The target is a DUF86 domain-containing protein from Coriobacteriia, possibly one domain of a longer chain. The binder is a nanobody of 112 residues, a single antibody domain that meets its target mainly through three loops, CDR1 to CDR3. Residues are numbered sequentially along each chain shown, not by an antibody scheme.

Target: MKQVERDSRIITRMLEDIETLQERVAHFNLTAQSFADDRSFEGEIAFDATMNPLYRIVEDARHFSDEVTESMPEIPWHNIRGFRNIVAHGYWEIDRDAAWLIISDDIPVLAEALKSYRDERLEQ

Starting design: EVQLVESGGGLVQAGGSLRLSCVASGIDISTHAYAWYRQPPGNERDWVATIFFIGTSYADSVKGRFTVSRDNAKNTLYLQMNSLEPEDTATYYCWDGKKDIWGQGTLVTVSS

Co-folded model of the target and the binder:
């Protein structure tokens, strides 16, 4: 019972962060090139504003139960959880091309899987 | 206009290997998550493998034997199948997870 409530809270927070991420990508008109290459003051603001919700999504993926991950075996949870470790090394520069592909390709599919889980398992 | 076309299926003896291809047209394979599914004769379609940019996932029944990959220059998704068993006999489909589009399938038959 408490685990289901905790998982529900984490999934809701992940979906809110995904929405924030996608809104910021649209707000800044980000492209693969500008995300990777625009190192101006304004470009770095947009990069940081976009990476912050991505970081939270990855961190939250580490905290929900095995029941959640086992119900979505098509999602590569091990790799998602490991990405947080790479990003968290601090001193090392983030691979912006890789981060962009995660944001543009992986995140939309993850969002749909999370929405389906929420709608079918948690809000009944 | 948007199409996924599988190829590389055929008859192979148990223990053998086969590589399936899925060529995408009208979409850029590098920008979407993709998956392989299979439908054994007379059965429902089962998930086999998924490829995200961040990583891959495999059904337990194929772990260690199958590898999914993509070649963005050729706009092609691959499924390398090793140590094939008669239970791997199925029609194999590729699936674009973002557009919800399926290929027509390629038949793999594994003889004992």
């Amino acid at each position: 019972m408490k685990q289901v409530e905790r998982d529900s809270r984490i999934i809701t927070r992940m979906l809110e962060d995904i929405e924030t991420l996608q809104e910021r990508v649209a707000h800044f008109n980000l492209t693969a090139q500008s995300f990777a290459d625009d190192r101006s003051f304004e470009g770095e603001i947009a990069f940081d504003a976009t990476m912050n919700p991505l970081y939270r999504i990855v961190e939250d993926a580490r905290h929900f139960s095995d029941e959640v991950t086992e119900s979505m075996p098509e999602i590569p949870w091990h790799n998602i959880r490991g990405f947080r470790n790479i990003v968290a090394h601090g001193y090392w520069e983030i691979d912006r091309d890789a981060a962009w592909l995660i944001i543009s390709d992986d995140i939309p599919v993850l969002a749909e899987a999370l929405k389906s889980y929420r709608d079918e398992r948690l809000e009944q | 206009e948007v199409q996924l076309v599988e190829s590389g299926g055929g008859l192979v003896q148990a223990g053998g290997s086969l590589r399936l291809s899925c060529v995408a047209s009208g979409i850029d394979i590098s920008t979407h998550a993709y998956a392989w599914y299979r439908q054994p004769p007379g059965n429902e379609r089962d998930w086999v493998a998924t490829i995200f940019f961040i990583g891959t996932s495999y059904a337990d029944s194929v772990k260690g034997r199958f590898t999914v990959s993509r070649d963005n220059a050729k706009n092609t998704l691959y499924l390398q199948m090793n140590s094939l068993e008669p239970e791997d006999t199925a029609t194999y489909y590729c699936w674009d997870g973002k557009k919800d589009i399926w290929g027509q399938g390629t038949l793999v038959t594994v003889s004992s």

No binding was measured here: the structures are computed, and every verdict on binding comes from a predicted interface score.

In the model, the starting design leans mostly on CDR2. Binder F52 lies against target I75, P76, D106 and V109. F53 covers A98, L101 and I102, while I54 fills a greasy pocket made by N79, I80, F83 and I102. The backbones of F53 and I54 both hydrogen-bond to target D106. At one edge, the side chains of T50 and S57 hydrogen-bond to the backbones of target E74 and P73, T50 also touches E74, and S57 rests on P76. Framework residue W47 covers P73 and E74, and A33 in CDR1 sits on V109.

Each mutant below changes the working design, meaning the best one so far. Try to guess each result before reading the solution.

## Mutant 1: T31F

Problem: T31 is a small, polar residue in CDR1. The mutation T31F replaces it with a large aromatic one. How does the mutant compare with the starting design?

Solution: The mutant scores below the starting design, which remains the working design. T31 only grazes target D105, and the model of F31 is too uncertain to show what replaces that touch. A likely reason is that a bulky, greasy ring gains little beside an acid.

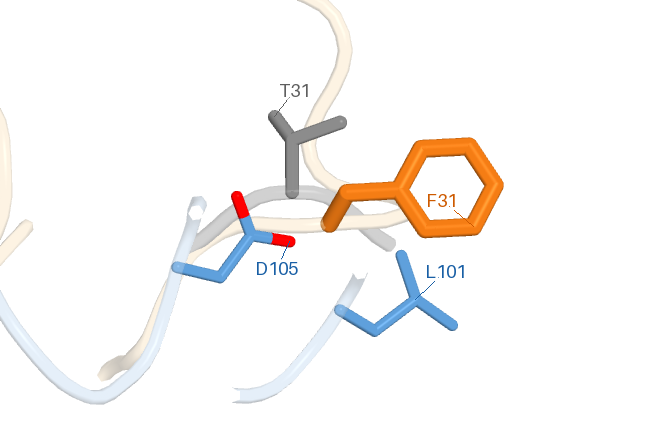
Close-up of T31F with target residues L101 and D105; the old side chain is gray, the new one orange and the target's residues blue. Dashes in these pictures mark polar contacts in a single prediction; the text follows the consensus of the predictions, so the two can differ.

## Mutant 2: S30G and A33W

Problem: Two CDR1 mutations arrive together. S30G removes a small polar side chain, and A33W puts the largest side chain in place of one of the smallest. Does the pair help?

Solution: Predicted binding is reduced, and the working design stays as it is. S30 makes only slight contact with target L101 and D105, whereas A33 sits squarely on V109. Neither new residue has a placement that can be trusted. Tryptophan may be too big for the space alanine occupies, but the pair is tested together, so the blame cannot be assigned.

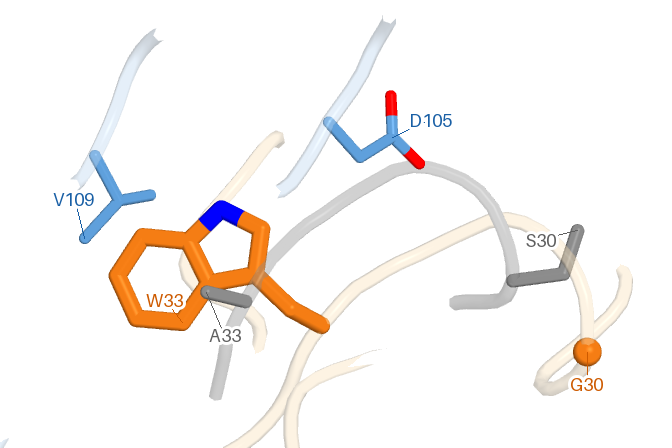
Close-up of S30G and A33W with target residues D105 and V109.

## Mutant 3: T50G

Problem: T50 opens CDR2. T50G strips away its side chain and leaves everything else alone. What does that cost, if anything?

Solution: The mutant ranks lower than the working design and is not kept. T50 uses its side chain to hydrogen-bond to the backbone of target E74, and also rests against that residue. The mutant's pose is not dependable, but glycine has no side chain with which to make that bond, which probably explains the drop.

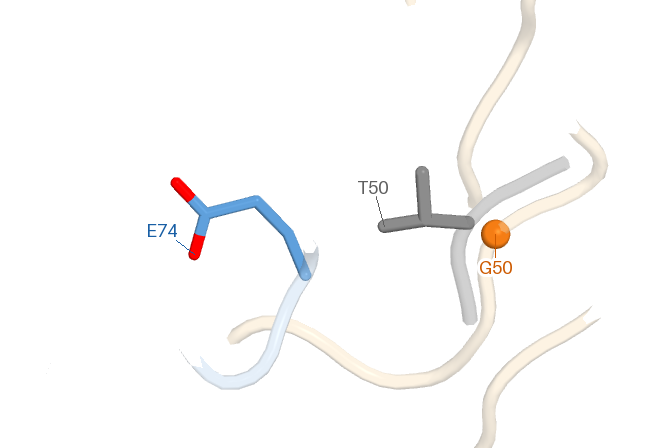
Close-up of T50G with target residue E74.

## Mutant 4: S57R

Problem: S57 lies near the end of CDR2. S57R exchanges a small polar side chain for a long, positively charged one, in a region that includes the acid E74. Does the charge pay off?

Solution: No; the mutant comes out far behind in the prediction, and S57 stays. Serine's side chain hydrogen-bonds to the backbone of target P73 and lies against P76. No reliable contacts can be read for R57. Arginine's much greater size is probably hard to fit where serine sits so closely.

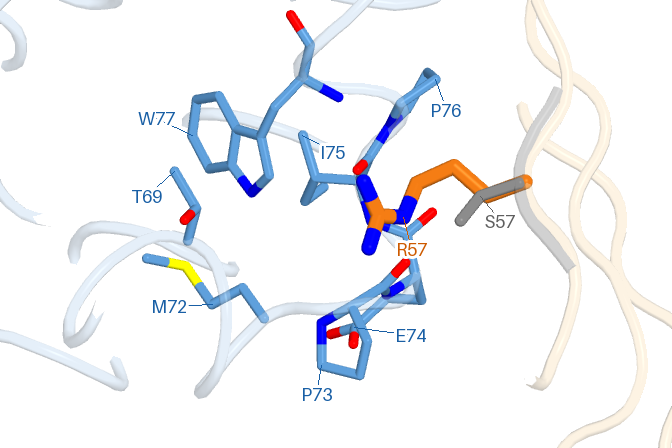
Close-up of S57R, laid onto the earlier design's pose, with target residues T69, M72, P73, E74, I75, P76 and W77.

## Mutant 5: H32N and F52Y

Problem: H32N trades a CDR1 ring for a smaller polar side chain. F52Y, in CDR2, keeps the aromatic ring but adds a hydroxyl. Is the combination an improvement?

Solution: The pair scores far below the working design, which is unchanged. H32 merely brushes target D105, but F52 is a central contact, covering I75, P76, D106 and V109. The model gives no trustworthy position for either replacement. The added hydroxyl may suit this largely greasy patch poorly, though H32N could share the responsibility.

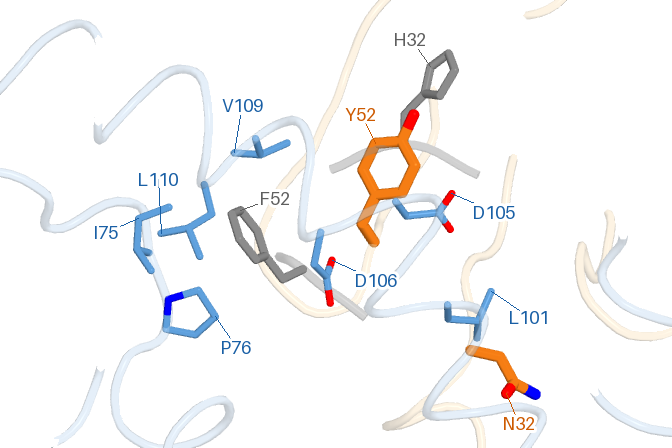
Close-up of H32N and F52Y with target residues I75, P76, L101, D105, D106, V109 and L110.

## Mutant 6: G55Y

Problem: G55 follows I54 in CDR2 and has no side chain. G55Y adds a large aromatic one. Is there room for it?

Solution: Apparently not: predicted binding is strongly reduced, and the working design keeps its glycine. G55 lightly touches target P76 and N79, so it already runs close to the surface. Y55 has no confident placement, but a large side chain at so close a point would plausibly push the loop away.

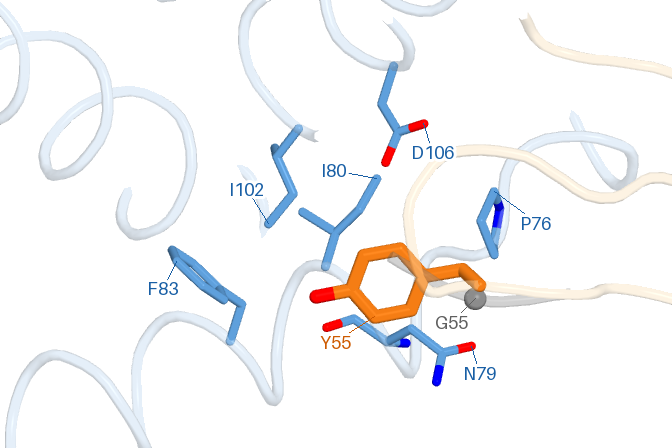
Close-up of G55Y, laid onto the earlier design's pose, with target residues P76, N79, I80, F83, I102 and D106.

## Mutant 7: F53H

Problem: F53 sits in the middle of CDR2. F53H keeps a ring but makes it smaller and more polar. Does the interface prefer it?

Solution: The mutant ranks higher and becomes the working design. F53 packs against target A98, L101 and I102. H53 gives up A98 and I102, keeps L101, and adds contacts with D105 and D106, including a hydrogen bond to D105. The backbone bond to D106 survives, while A33 loses its contact with V109. The likely gain is a polar side chain facing two acids.

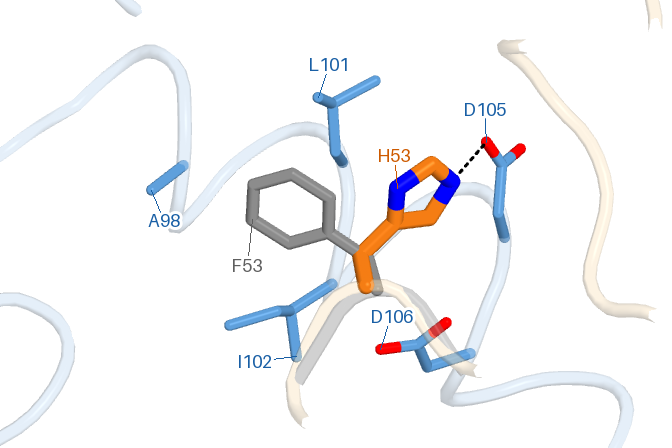
Close-up of F53H with target residues A98, L101, I102, D105 and D106.

## Mutant 8: F52L

Problem: F52L keeps position 52 greasy but swaps the flat aromatic ring for a smaller, branched side chain. Is greasiness enough?

Solution: The mutant scores below the working design, so F52 stays. L52 still packs on target P76, D106 and V109 but no longer reaches I75. The smaller side chain probably covers less of the patch than phenylalanine does.

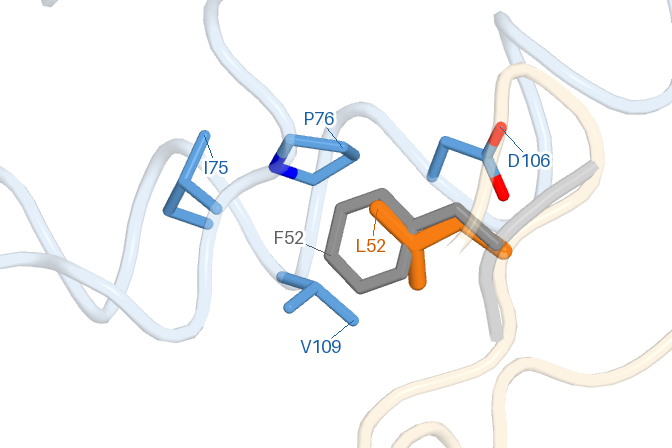
Close-up of F52L with target residues I75, P76, D106 and V109.

## Mutant 9: S30K and H53Y

Problem: S30K brings a positive charge to CDR1, near target acids. H53Y returns a larger aromatic ring to position 53. How do they fare together?

Solution: The mutant comes out behind in the prediction and is set aside. K30 does no more than S30 did, just skimming target D105. Y53 touches A98 and L101 and keeps the backbone bond to D106, but the hydrogen bond to D105 and the packing on both acids are gone. A33 regains V109, which does not rescue the result. Losing the polar contacts at 53 is the likelier cause, though the two mutations are not separated.

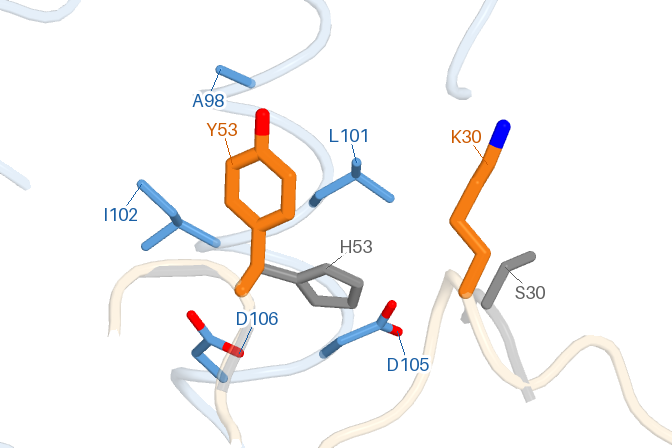
Close-up of S30K and H53Y with target residues A98, L101, I102, D105 and D106.

## Mutant 10: G97I

Problem: G97 is in CDR3, which has contributed little so far. G97I gives this position a greasy, branched side chain. Does CDR3 begin to help?

Solution: Yes, predicted binding is improved, and I97 joins the working design. The glycine barely reaches target V109, while the isoleucine packs firmly on it. One greasy side chain covering another is the probable source of the gain.

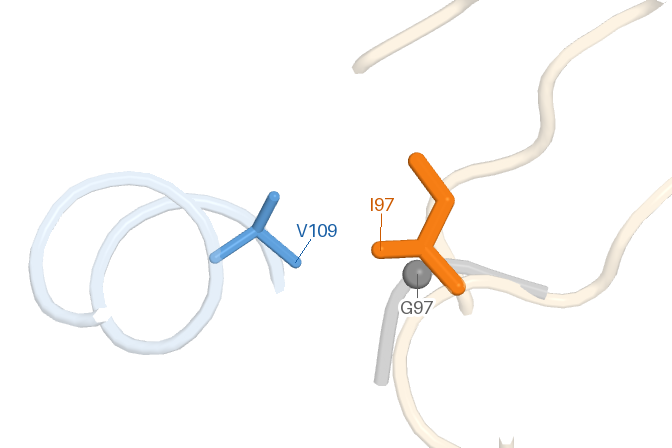
Close-up of G97I with target residue V109.

## Mutant 11: Y34M and H53N

Problem: Y34M replaces an aromatic residue in CDR1 with a flexible greasy one. H53N makes position 53 smaller while keeping it polar. Does the pair move the design forward?

Solution: The mutant scores above its predecessor, and both mutations are carried forward. Position 34 has no steady target contact before or after. N53 gives up D105 but still packs on target L101 and D106, and now its side chain as well as its backbone hydrogen-bonds to D106. Nearby, T31 gains packing on L101 and a hydrogen bond to D105, and K98 packs on D105. A compact polar residue seems to suit this acidic edge, although any share owed to Y34M is unknown.

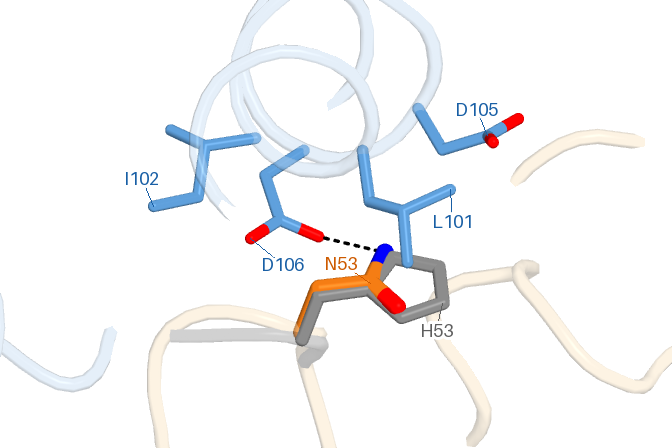
Close-up of H53N with target residues L101, I102, D105 and D106.

## Mutant 12: G55T and I97V

Problem: G55T adds a modest side chain at the CDR2 glycine. I97V trims the new CDR3 isoleucine by one carbon. Are these small changes tolerated?

Solution: Not in the prediction, where the mutant ranks far lower; the working design holds. G55 lies lightly against target P76 and N79, and I97 covers V109. The model places neither replacement with confidence. Added bulk at 55 is a reasonable suspect, since valine stays greasy, but nothing here separates the two.

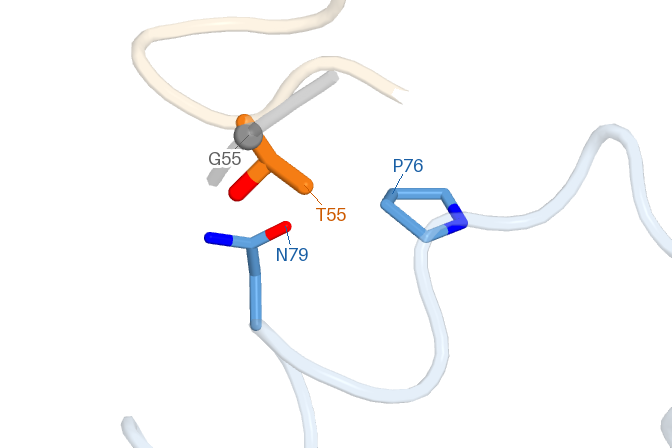
Close-up of G55T, laid onto the earlier design's pose, with target residues P76 and N79.

## Mutant 13: T50N

Problem: T50N swaps one small polar side chain for another that can also hydrogen-bond. Can asparagine stand in for threonine?

Solution: The mutant scores far below the working design, and T50 remains. Yet N50 keeps the hydrogen bond to the backbone of target E74 and even packs on that residue. Elsewhere, S57 loses its bond to the backbone of P73, and K98 loses its contact with D105. Those losses point the right way, but the contacts do not really explain so large a fall.

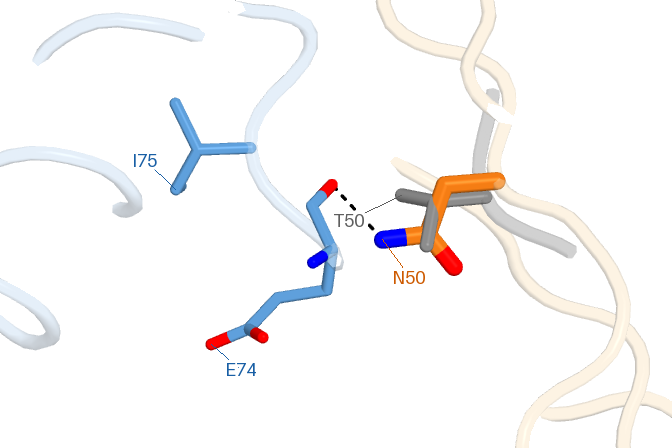
Close-up of T50N with target residues E74 and I75.

## Mutant 14: F52W and S57N

Problem: F52W enlarges the aromatic residue at the heart of CDR2. S57N makes a polar side chain slightly longer. What does the pair do?

Solution: The pair comes out ahead in the prediction, and both mutations enter the working design. W52 keeps all of F52's target contacts, adds L110, and hydrogen-bonds to the backbone of E74. N57 does less than S57: the bond to P73 and the packing on E74 and P76 give way to faint touches on P76 and N79. Around them, Y37 gains a hydrogen bond to E74 and T50 packs on E74 and P76, while K98 loses its packing on D105. The larger aromatic surface probably helps, but S57N is not tested alone.

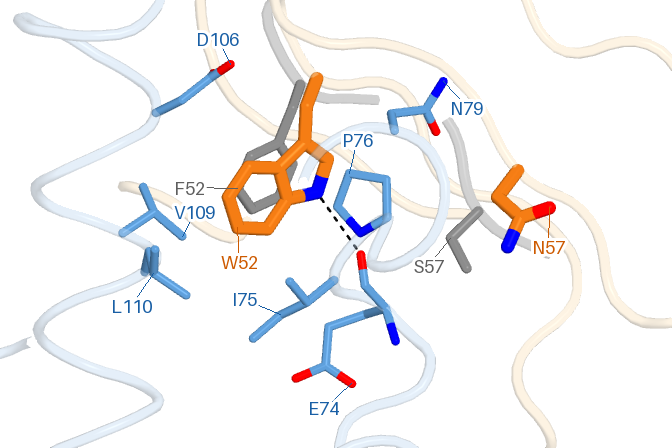
Close-up of F52W and S57N with target residues E74, I75, P76, N79, D106, V109 and L110.

## Mutant 15: W52M

Problem: W52M replaces the new tryptophan with a long, flexible, greasy side chain. Does position 52 need an aromatic ring?

Solution: The prediction suggests so: the mutant ranks lower, and W52 is kept. M52 still covers target P76, D106 and V109 but loses I75, L110 and the bond to the backbone of E74. Y37 and W95 also let go of E74, and T50 lets go of P76. N57 gains a bond to the backbone of P73 and packing on P76, which is not enough to compensate. Methionine probably offers too little surface, and it lacks tryptophan's polar group.

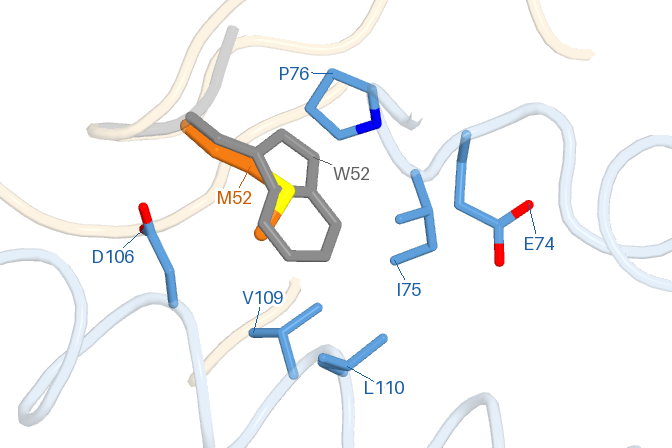
Close-up of W52M with target residues E74, I75, P76, D106, V109 and L110.

## Mutant 16: T50V and N53Y

Problem: T50V keeps threonine's shape but removes its hydroxyl. N53Y brings a large aromatic ring back to position 53. Does more greasy surface win?

Solution: Predicted binding is greatly reduced, and neither mutation is kept. V50 still packs on target E74 but loses P76 and the side-chain bond to the backbone of E74. Y53 gains A98 and I102, yet gives up the side-chain bond to D106. W52, Y37 and W95 all lose contacts with E74, while I54 gains D106 and N57 gains a bond to P73. Removing polar groups that were bonded likely hurts, though the two mutations cannot be weighed separately.

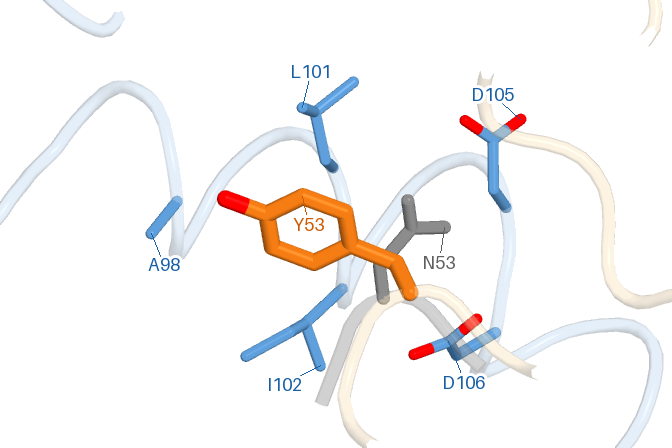
Close-up of N53Y with target residues A98, L101, I102, D105 and D106.

## Mutant 17: I54E and G55Y

Problem: I54E puts a negative charge where a greasy side chain sits. G55Y again places a large ring at the neighboring glycine. What follows?

Solution: The mutant falls far behind in the prediction, and the working design is untouched. I54 fills the pocket of target N79, I80, F83 and I102, and its backbone bonds to D106. Neither new residue can be placed reliably. A charged side chain is a poor match for a greasy pocket, but G55Y did badly alone in the starting design, so I54E's own share is unclear.

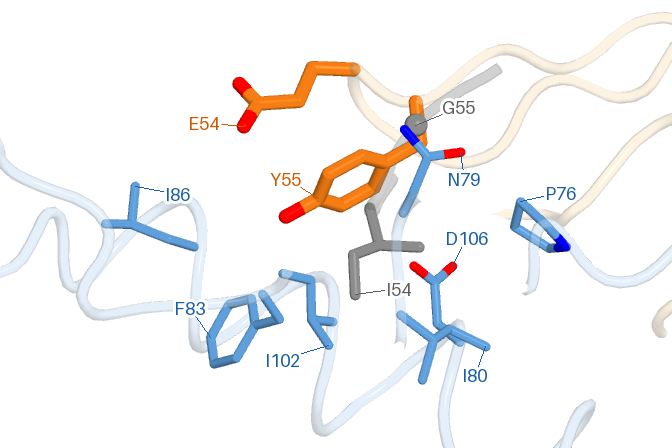
Close-up of I54E and G55Y, laid onto the earlier design's pose, with target residues P76, N79, I80, F83, I86, I102 and D106.

## Mutant 18: A33P and I54V

Problem: A33P introduces a rigid residue in CDR1. I54V makes the pocket residue slightly smaller but leaves it greasy. Does either matter?

Solution: Together they leave predicted binding essentially unchanged, so the working design stands. P33 keeps target V109 and adds D105. V54 retains every contact of I54, including the backbone bond to D106. Valine's close likeness to isoleucine fits this result, although small opposing effects could also cancel.

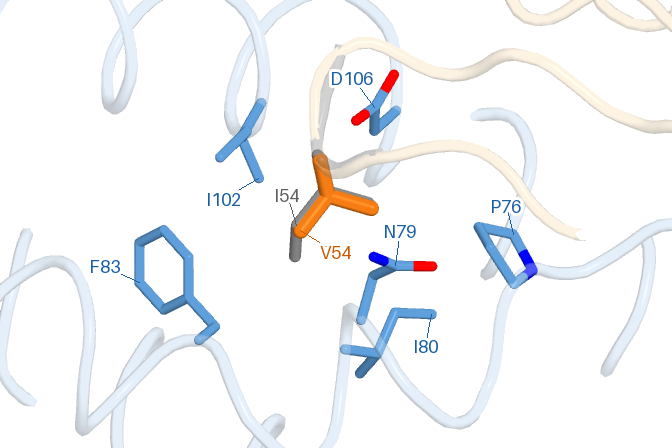
Close-up of I54V with target residues P76, N79, I80, F83, I102 and D106.

## The final design

The best design overall is the one that emerges from mutant 14. It carries Y34M, F52W, F53N, S57N and G97I relative to the start, and it ranks far higher than the start in the prediction.

Final design: EVQLVESGGGLVQAGGSLRLSCVASGIDISTHAMAWYRQPPGNERDWVATIWNIGTNYADSVKGRFTVSRDNAKNTLYLQMNSLEPEDTATYYCWDIKKDIWGQGTLVTVSS

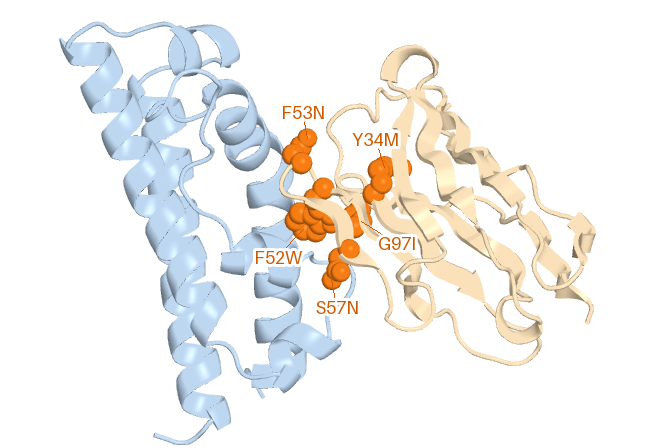
The whole final complex, with the target in pale blue, the binder in pale orange, and the side chains that differ from the start as orange spheres.

## What this target wants from a binder

The predictions favor a CDR2 that combines a broad aromatic residue, a compact polar one and a greasy one, in that order. At position 52, tryptophan covers target I75, P76, D106, V109 and L110 and bonds to the backbone of E74. Leucine and methionine each score lower there, and tyrosine does badly in a pair. At 53, histidine and then asparagine rank higher beside D105 and D106, while both returns to tyrosine, each with a partner mutation, rank lower. At 54, a greasy side chain suits the pocket of N79, I80, F83 and I102; valine looks as acceptable as isoleucine.

Position 50 favors threonine. Its bond to the backbone of E74 seems useful but not sufficient, because asparagine keeps that bond and still falls far behind. Position 55 is best left as glycine: every mutant with a side chain there does much worse, though only tyrosine is tested alone. At 57, arginine is to be avoided; asparagine is accepted alongside W52, without proof that it helps.

Around this core, isoleucine at 97 gives CDR3 a greasy grip on V109. In the final model, T31 bonds to D105 and K98 forms a salt bridge with it, so small polar or positive side chains look suitable near that acid. A positive charge is no guarantee, however, since K30 adds no contact. Large aromatic residues at 31 and 33 are best avoided, with less certainty at 33, where tryptophan is tested only together with S30G.